# Designing a minibinder against a tyrosine-centred site on RecX

The most distinctive feature of this site is a tyrosine on the target. It offers a binder two things at once: a broad aromatic face for nonpolar side chains and a hydroxyl for polar ones. Around it lie greasy patches interrupted by lysines and arginines, so a binder must bring both oily surface and well-placed negative charge.

The target is the bacterial regulatory protein RecX, known for modulating the recombinase RecA. Nothing here was tested at the bench: the structures and the effects on binding all come from computation.

Target sequence: MATDLYSRLMNYAFNALSRRALTEFEMRDKLLKRYAKIQGSSGSTSELSVDQDIIADVCSRLRELNLINDEKYLENFISTKTNLQAIGKFGVFNKLRGKGISKEIFDRVWESSDISESAILDRACEDFERKKGAINGSQKQKERLMRYLAARGLPPALIYKKIREGLQEE

Starting minibinder, 75 residues: MEDAIDRVREKIKEADLDDSDERLLDNFVEFLEDHPEFYSDYYALFEPAFKKETDPEYILENLLEFAKAVMEDAQ

Here is the predicted structure of the unmutated complex.
């Protein structure tokens, strides 16, 4: 009885995780939807009848097996976004919307990652020149660069200082 | 000009700032009124964030850091 439902949810979780890494929030969401389908096929439906204890038990087991680890998920996510896509701290946090990552956990993992947003900004400037052409120092191009960098979630103060110091010195 | 200053004032209302941060933002608003050349820089840097309806705490933190940098340069 409980073993059957638990086993079905565990097997569902294993299949989902074989396709990609998931946060605990993403896994809980998938398990809730699967639970509702199982209960609907048995002729019982209610939003208030979801057994949160069995969902929590499945998630707890997945954590014990190291199949879900939000901090490791974050470390990889941050590394990919900053190193490969030149996205700043707040841009990375915005991309985690809907994944159930608290600002507290994000800030802790970010700080432990020892990331230089100045280095990210330099890479983003190189990306801009490659995609949009050489920067000629005009006020219009300065504003285009500022908008590009701000859209990538880089800090406005850092962008301001970079532009003031370098791209208009000619 | 009024729209960008109104956005700053709206973010101040959303936050329970300490007296030091509130004074900084008040001084920054006065600074922008007196220095229209920085107005376009402010708009270029913050328009993308305001357009995305990014978390108010994120916007406020960036406004405070930007205001500090600009006011330091004005000295």
């Amino acid at each position: 009885m409980a073993t059957d439902l638990y086993s079905r949810l565990m097997n569902y979780a294993f299949n989902a995780l074989s396709r990609r890494a998931l946060t605990e929030f993403e896994m809980r969401d998938k398990l809730l939807k699967r639970y509702a389908k199982i209960q609907g096929s048995s002729g019982s439906t209610s939003e208030l009848s979801v057994d949160q204890d069995i969902i929590a038990d499945v998630c707890s087991r997945l954590r014990e097996l190291n199949l879900i680890n939000d901090e490791k998920y974050l470390e990889n996510f941050i590394s990919t976004k900053t190193n490969l896509q030149a996205i700043g701290k707040f841009g990375v946090f915005n991309k985690l919307r809907g994944k159930g990552i608290s600002k507290e956990i994000f800030d802790r993992v970010w700080e432990s990652s020892d990331i230089s947003e100045s280095a990210i900004l330099d890479r983003a400037c190189e990306d801009f020149e490659r995609k949009k052409g050489a920067i000629n120092g005009s006020q219009k191009q300065k504003e285009r660069l500022m908008r590009y960098l701000a859209a990538r979630g880089l800090p406005p103060a850092l962008i301001y200082k970079k532009i003031r110091e370098g791209l208009q010195e000619e | 000009m009024e729209d960008a200053i109104d956005r700053v004032r709206e973010k101040i209302k959303e936050a329970d700032l300490d007296d030091s941060d509130e004074r900084l933002l008040d001084n920054f608003v006065e600074f922008l009124e007196d220095h229209p050349e920085f107005y376009s820089d402010y708009y270029a840097l913050f328009e993308p964030a305001f357009k995305k309806e990014t978390d108010p705490e994120y916007i406020l933190e960036n406004l405070l850091e930007f205001a500090k940098a600009v006011m330091e340069d004005a000295q």

The tyrosine is the target's Y160. Two binder helices covered the site. On helix 3, D41 paired with the target's K142, E47 with R147, and L45 lay among M146, P156 and I159. On helix 4, Y58 met F90, E61 paired with K103, F66, A69 and V70 lined Y160, and D73 reached both Y160 and R164. Each step below was compared with the incumbent, the best design up to that point.

## Step 1: E47→Q/D73→Y

This pair of substitutions, one on each binder helix, was inferior by the score, and the incumbent stayed. E47 had formed a salt bridge with the target's R147, while D73 had formed one with R164 and a hydrogen bond with Y160. Q47 kept little contact with R147, and Y73 merely lay against R164. A likely reason is the loss of negative charge opposite two arginines, though the pair does not show which loss mattered more. A new salt bridge from the binder's E53 to the target's R97 did not make up the difference.

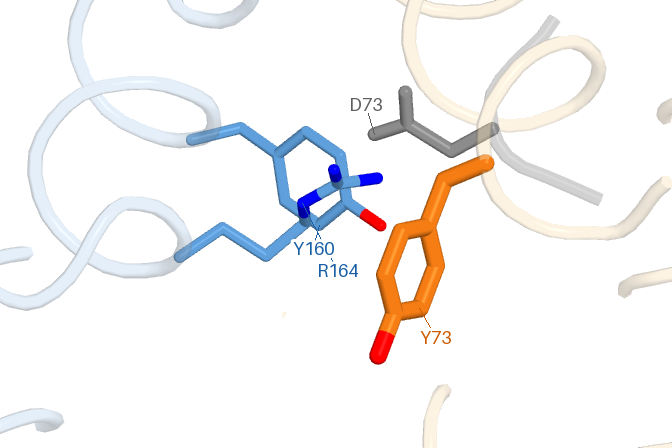
Close-up of D73→Y, with the old side chain in gray, the new one in orange, and the target's Y160 and R164 in blue. Throughout, dashed lines are the polar contacts of just the one model drawn; the text goes by what most predictions agree on, which may be fewer bonds.

## Step 2: Y43→D/L45→S

With these two helix 3 substitutions, predicted binding was weaker, so neither was kept. Y43 had been at the edge, with only slight contact to the target's R147, and D43 did no more. L45 had been buried among M146, P156 and I159; S45 kept only P156. Serine is small and polar, which probably suits this nonpolar pocket poorly. That makes L45→S the more plausible culprit, but the two changes were not separated.

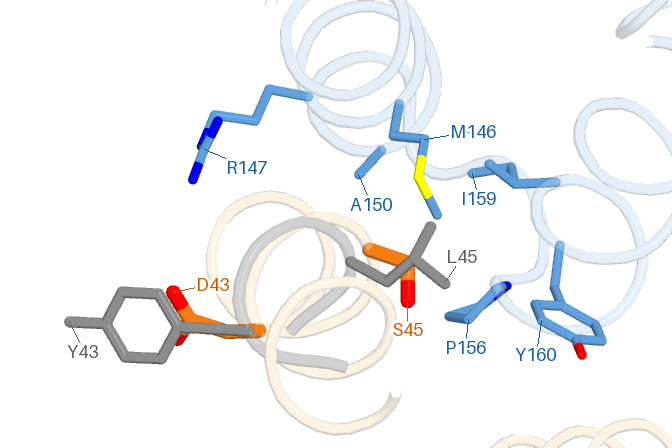
Close-up of L45→S and Y43→D beside the target's M146, R147, A150, P156, I159 and Y160.

## Step 3: Y43→D/A44→Y

Here Y43→D returned with a different partner, and the combination was much less likely to bind, by the model. The incumbent was unchanged. A44 had sat on helix 3 against the target's M146 and R147, a close fit for a small side chain. For the variant, the model gave no placement that could be trusted, so there are no new contacts to read. Tyrosine is far bulkier than alanine, and crowding at position 44 is a reasonable inference, with some doubt left by the change at 43.

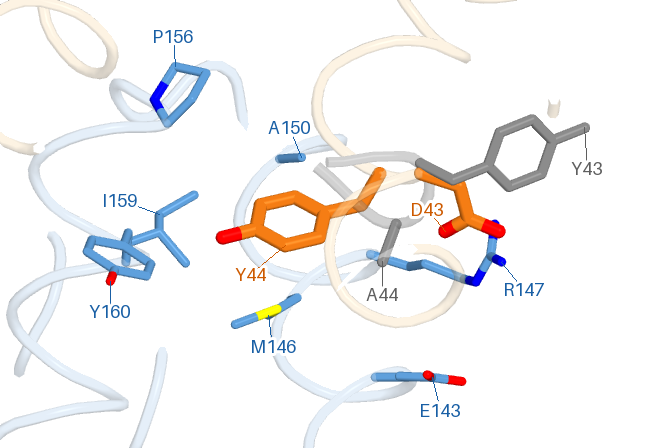
Close-up of A44→Y and Y43→D, laid onto the earlier design's pose, near the target's E143, M146, R147, A150, P156, I159 and Y160.

## Step 4: L45→Y/E61→D

This pair was computed to be strongly unfavorable, and the incumbent held. L45 had filled the pocket formed by the target's M146, P156 and I159, and E61 on helix 4 had formed a salt bridge with K103. Neither contact could be followed into the variant, whose predicted pose was unreliable. Tyrosine brings a polar hydroxyl to a largely nonpolar pocket, which may have hurt. Shortening the acid at 61 may also have contributed, and the pair cannot tell them apart.

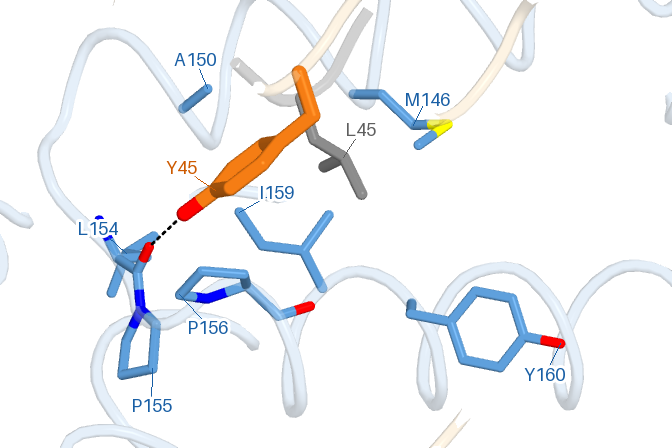
Close-up of L45→Y near the target's M146, A150, L154, P155, P156, I159 and Y160.

## Step 5: Y58→D

This single substitution was predicted to be highly deleterious, and it was dropped. Y58, on helix 4, had laid its ring against the target's F90. Aspartate has no ring and carries a charge, a poor replacement beside a phenylalanine. The model could not place the variant with confidence, so the lost contact is an inference. Because nothing else changed, however, the large penalty belongs to position 58.

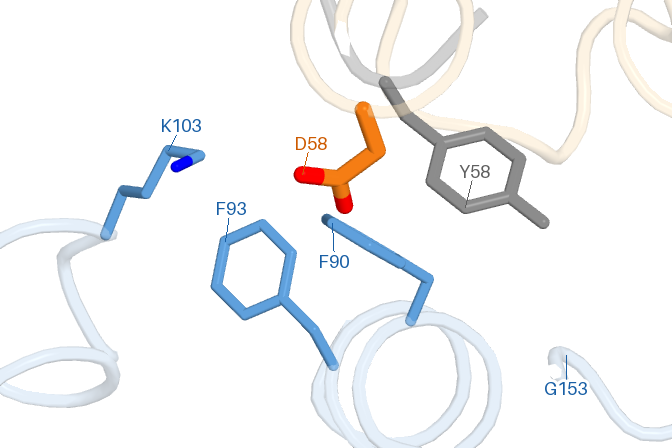
Close-up of Y58→D, laid onto the earlier design's pose, near the target's F90, F93, K103 and G153.

## Step 6: V70→A/D73→W

Predicted binding was far weaker with these two helix 4 substitutions, and the incumbent remained. V70 had rested on the target's Y160; D73 had bonded to Y160 and paired with R164. Again no dependable pose emerged. Tryptophan cannot supply the negative charge that D73 offered to R164, a plausible reason that also fits the tyrosine tried there in step 1. Trimming V70 to alanine could have added to the loss.

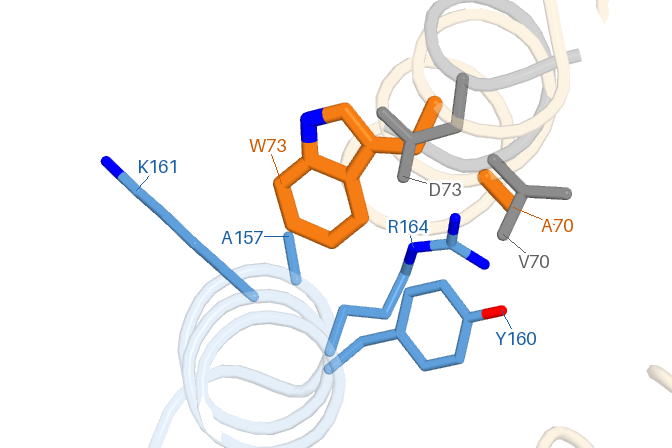
Close-up of D73→W and V70→A near the target's A157, Y160, K161 and R164.

## Step 7: N62→Q/A69→I

This helix 4 pair was superior by the score, and both substitutions were carried forward. N62 had touched the target's P156. Q62 touched P155 as well, and its side chain hydrogen-bonded to the backbone of A157. A69 had lain on Y160, while I69 covered both Y160 and K161. Longer side chains probably gained contact at both positions, though the share of each is unknown. The gain came even though the binder's E47 lost its salt bridge with the target's R147.

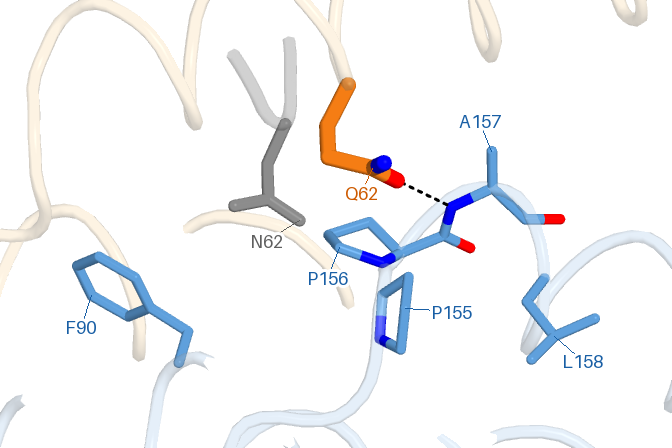
Close-up of N62→Q near the target's F90, P155, P156, A157 and L158.

## Step 8: D41→E/Y58→W

The new incumbent was compared with this pair, which was less likely to bind, by the model, and was set aside. E41 kept the salt bridge with the target's K142 and added a hydrogen bond to Q139, but lost touch with Y160. W58 stayed on F90 and spread onto P155 and P156. On paper those contacts look at least as rich as before, so they do not explain the result.

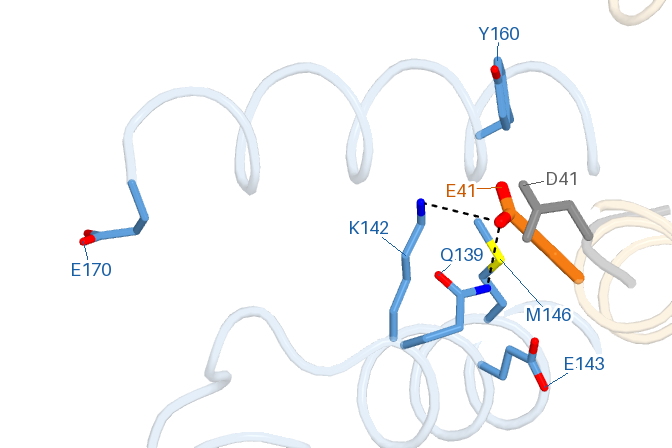
Close-up of D41→E near the target's Q139, K142, E143, M146, Y160 and E170.

## Step 9: F46→Y/K52→E

These helix 3 substitutions were computed to be very unfavorable, and the incumbent stood. Y46 remained against the target's P156, just as F46 had. K52 had used its side chain to hydrogen-bond to the backbone of A151; E52 gave that up but formed a salt bridge with R97. The binder's own backbone at 52 kept its hydrogen bond to R97. The lost A151 bond may have counted, yet the contacts do not account for so large a drop.

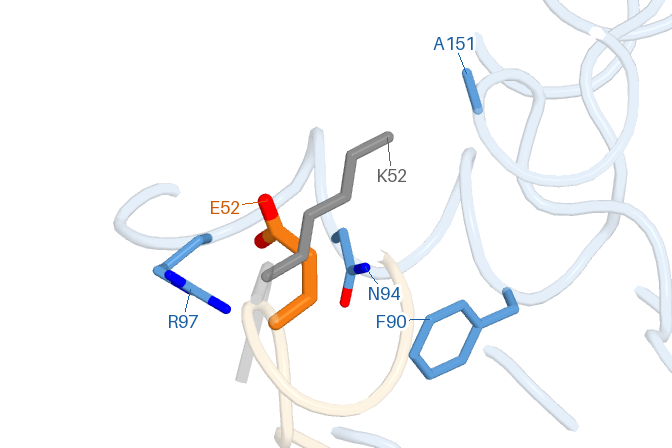
Close-up of K52→E near the target's F90, N94, R97 and A151.

## Step 10: Q62→H/F66→M

Both substitutions fell on helix 4, and together they were predicted to be severely deleterious, leaving the incumbent in place. H62 still touched the target's P155 and P156 but lost the side-chain hydrogen bond to the backbone of A157. M66 still lay on Y160, as F66 had, but without an aromatic ring. The missing hydrogen bond is one likely cause; the effect of the change at 66 was not isolated.

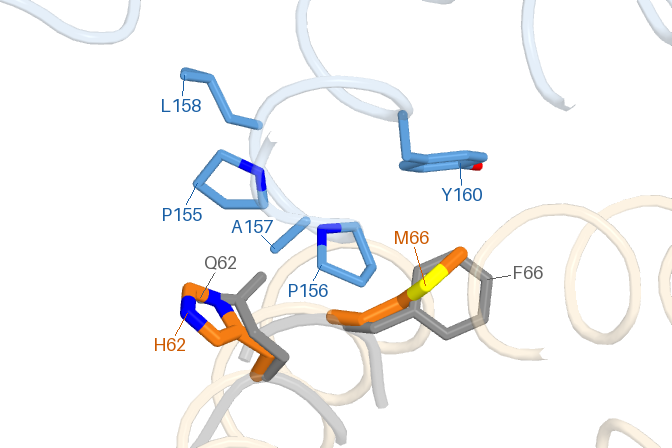
Close-up of Q62→H and F66→M near the target's P155, P156, A157, L158 and Y160.

## Step 11: A44→L/E53→K

Predicted binding was stronger with this pair, which became the new incumbent. A44 had touched only the target's M146 by this stage; L44 reached E143, M146 and R147. In the loop between the helices, K53 made a hydrogen bond to R97 through its backbone, so its charged side chain earns no clear credit. Leucine's larger nonpolar surface is a sensible explanation, but the two substitutions arrived together.

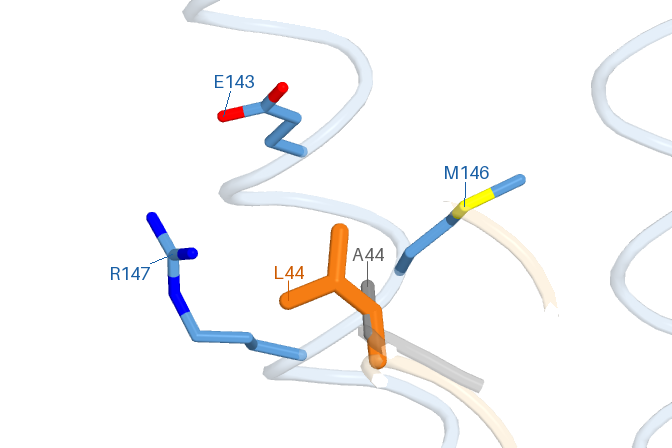
Close-up of A44→L near the target's E143, M146 and R147.

## Step 12: Y58→R/E65→T

This helix 4 pair was far inferior by the score, and the incumbent was kept. Y58 had by now gathered a wide set of target contacts: K89, F90, F93, K103, F106 and D107, including a hydrogen bond to D107. E65 had touched A157. The variant's pose was too uncertain to interpret. Arginine, like the aspartate of step 5, lacks an aromatic ring for this phenylalanine-rich patch, which may explain much of the loss.

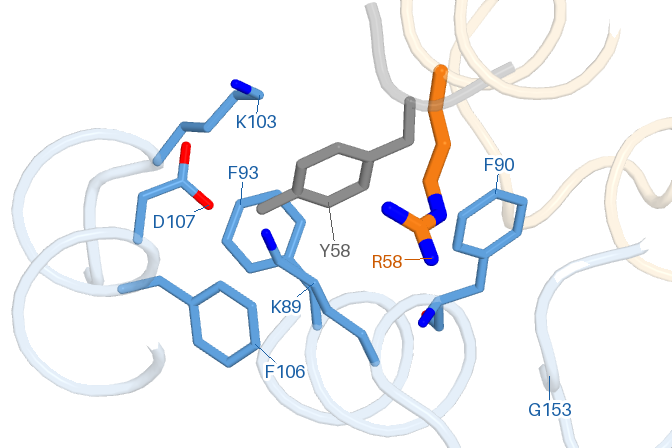
Close-up of Y58→R, laid onto the earlier design's pose, near the target's K89, F90, F93, K103, F106, D107 and G153.

## Step 13: Y58→W/F66→L

This combination was computed to be unfavorable, and it was not adopted. W58 kept the target's F90 and gained P155 and P156, but gave up K89, F93, K103, F106 and the hydrogen bond to D107. L66 retained the A157 and Y160 contacts of F66. Tryptophan is aromatic but larger, and probably could not occupy tyrosine's place in the same way. Loss of the ring at 66 may also have mattered.

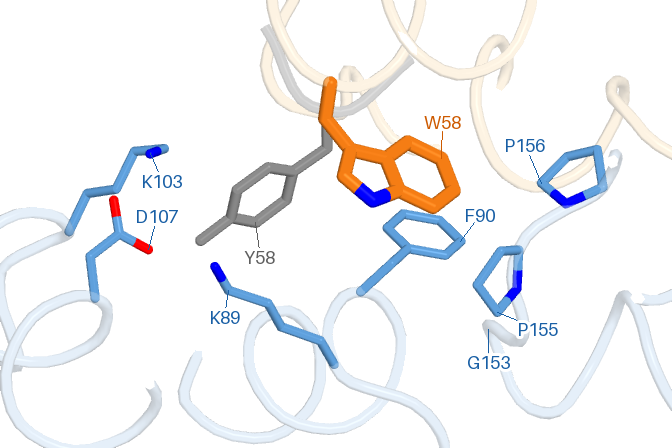
Close-up of Y58→W near the target's K89, F90, K103, D107, G153, P155 and P156.

## Step 14: A49→M

This lone helix 3 substitution was predicted to be beneficial and became part of the incumbent. A49 had touched the target's F90; M49 touched F90 and P156. Its longer, nonpolar side chain probably covered more of that greasy surface. The binder's T54 lost its contact with F90, but with only one substitution made, the net gain can be credited to M49.

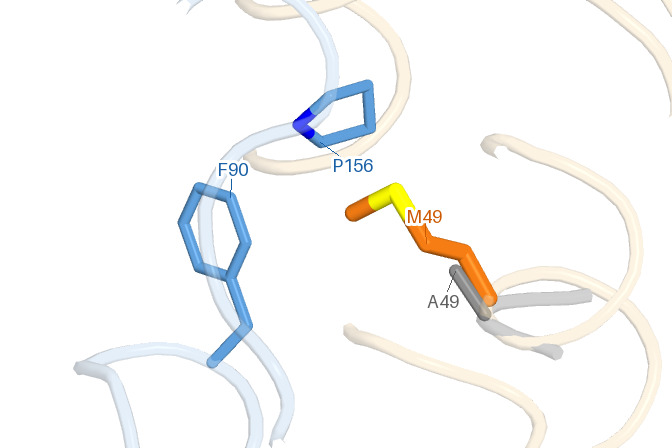
Close-up of A49→M near the target's F90 and P156.

## Step 15: L44→I

Swapping one nonpolar side chain for another of equal size was inferior by the score, so L44 stayed. I44 touched the same target residues, E143, M146 and R147. Elsewhere, the binder's L45 lost Y160, and the K53 backbone lost its hydrogen bond to R97. Isoleucine's different shape may have disturbed the fit, but the direct contacts at 44 do not show how.

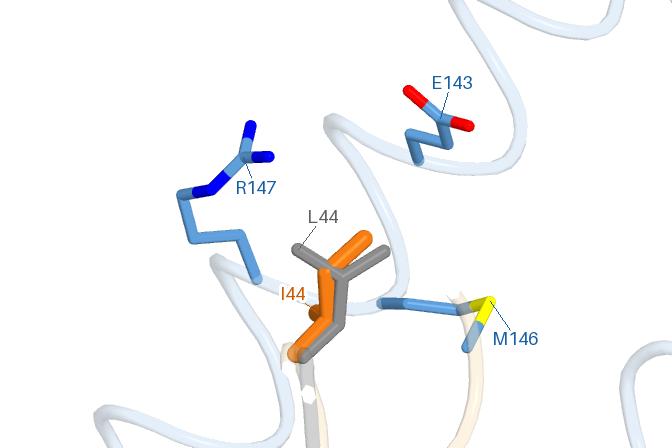
Close-up of L44→I near the target's E143, M146 and R147.

## The final design

The best design overall was the incumbent from step 14, carrying A44→L, A49→M, E53→K, N62→Q and A69→I. Its predicted binding was far stronger than that of the starting design, and its modelled interface was confident.

Final minibinder: MEDAIDRVREKIKEADLDDSDERLLDNFVEFLEDHPEFYSDYYLLFEPMFKKKTDPEYILEQLLEFAKIVMEDAQ

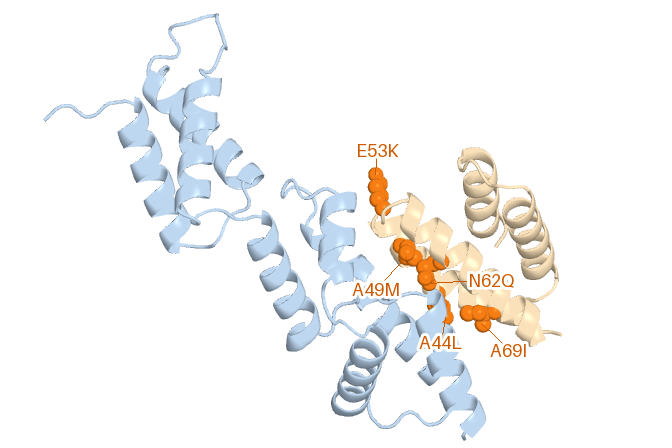
The whole final complex, with the target in pale blue, the binder in pale orange, and the side chains that differ from the start shown as orange spheres.

## What this target wants from a binder

The predictions favored a nonpolar helix 3 face. Leucine at 44 outdid isoleucine, and methionine at 49 outdid alanine. Leucine at 45 was never bettered: both polar replacements came in losing pairs. This face meets the target's M146, P156 and F90.

On helix 4, position 58 called for tyrosine. Aspartate failed alone, arginine failed in a pair, and tryptophan lost in two different pairs. Glutamine at 62 looked valuable for its bond to the A157 backbone, while I69, V70 and F66 together covered Y160.

Charge mattered at the edges. D73 faced R164 and D41 faced K142, and every replacement tried at either position came in a losing pair. K52 also appeared worth keeping, although its swap to glutamate was tested only alongside another change.

The predictions therefore advise against placing charge beside F90, polar groups in the L45 pocket, or an uncharged aromatic opposite R164. They also carry a caution: new contacts, even a new salt bridge, did not guarantee a better prediction.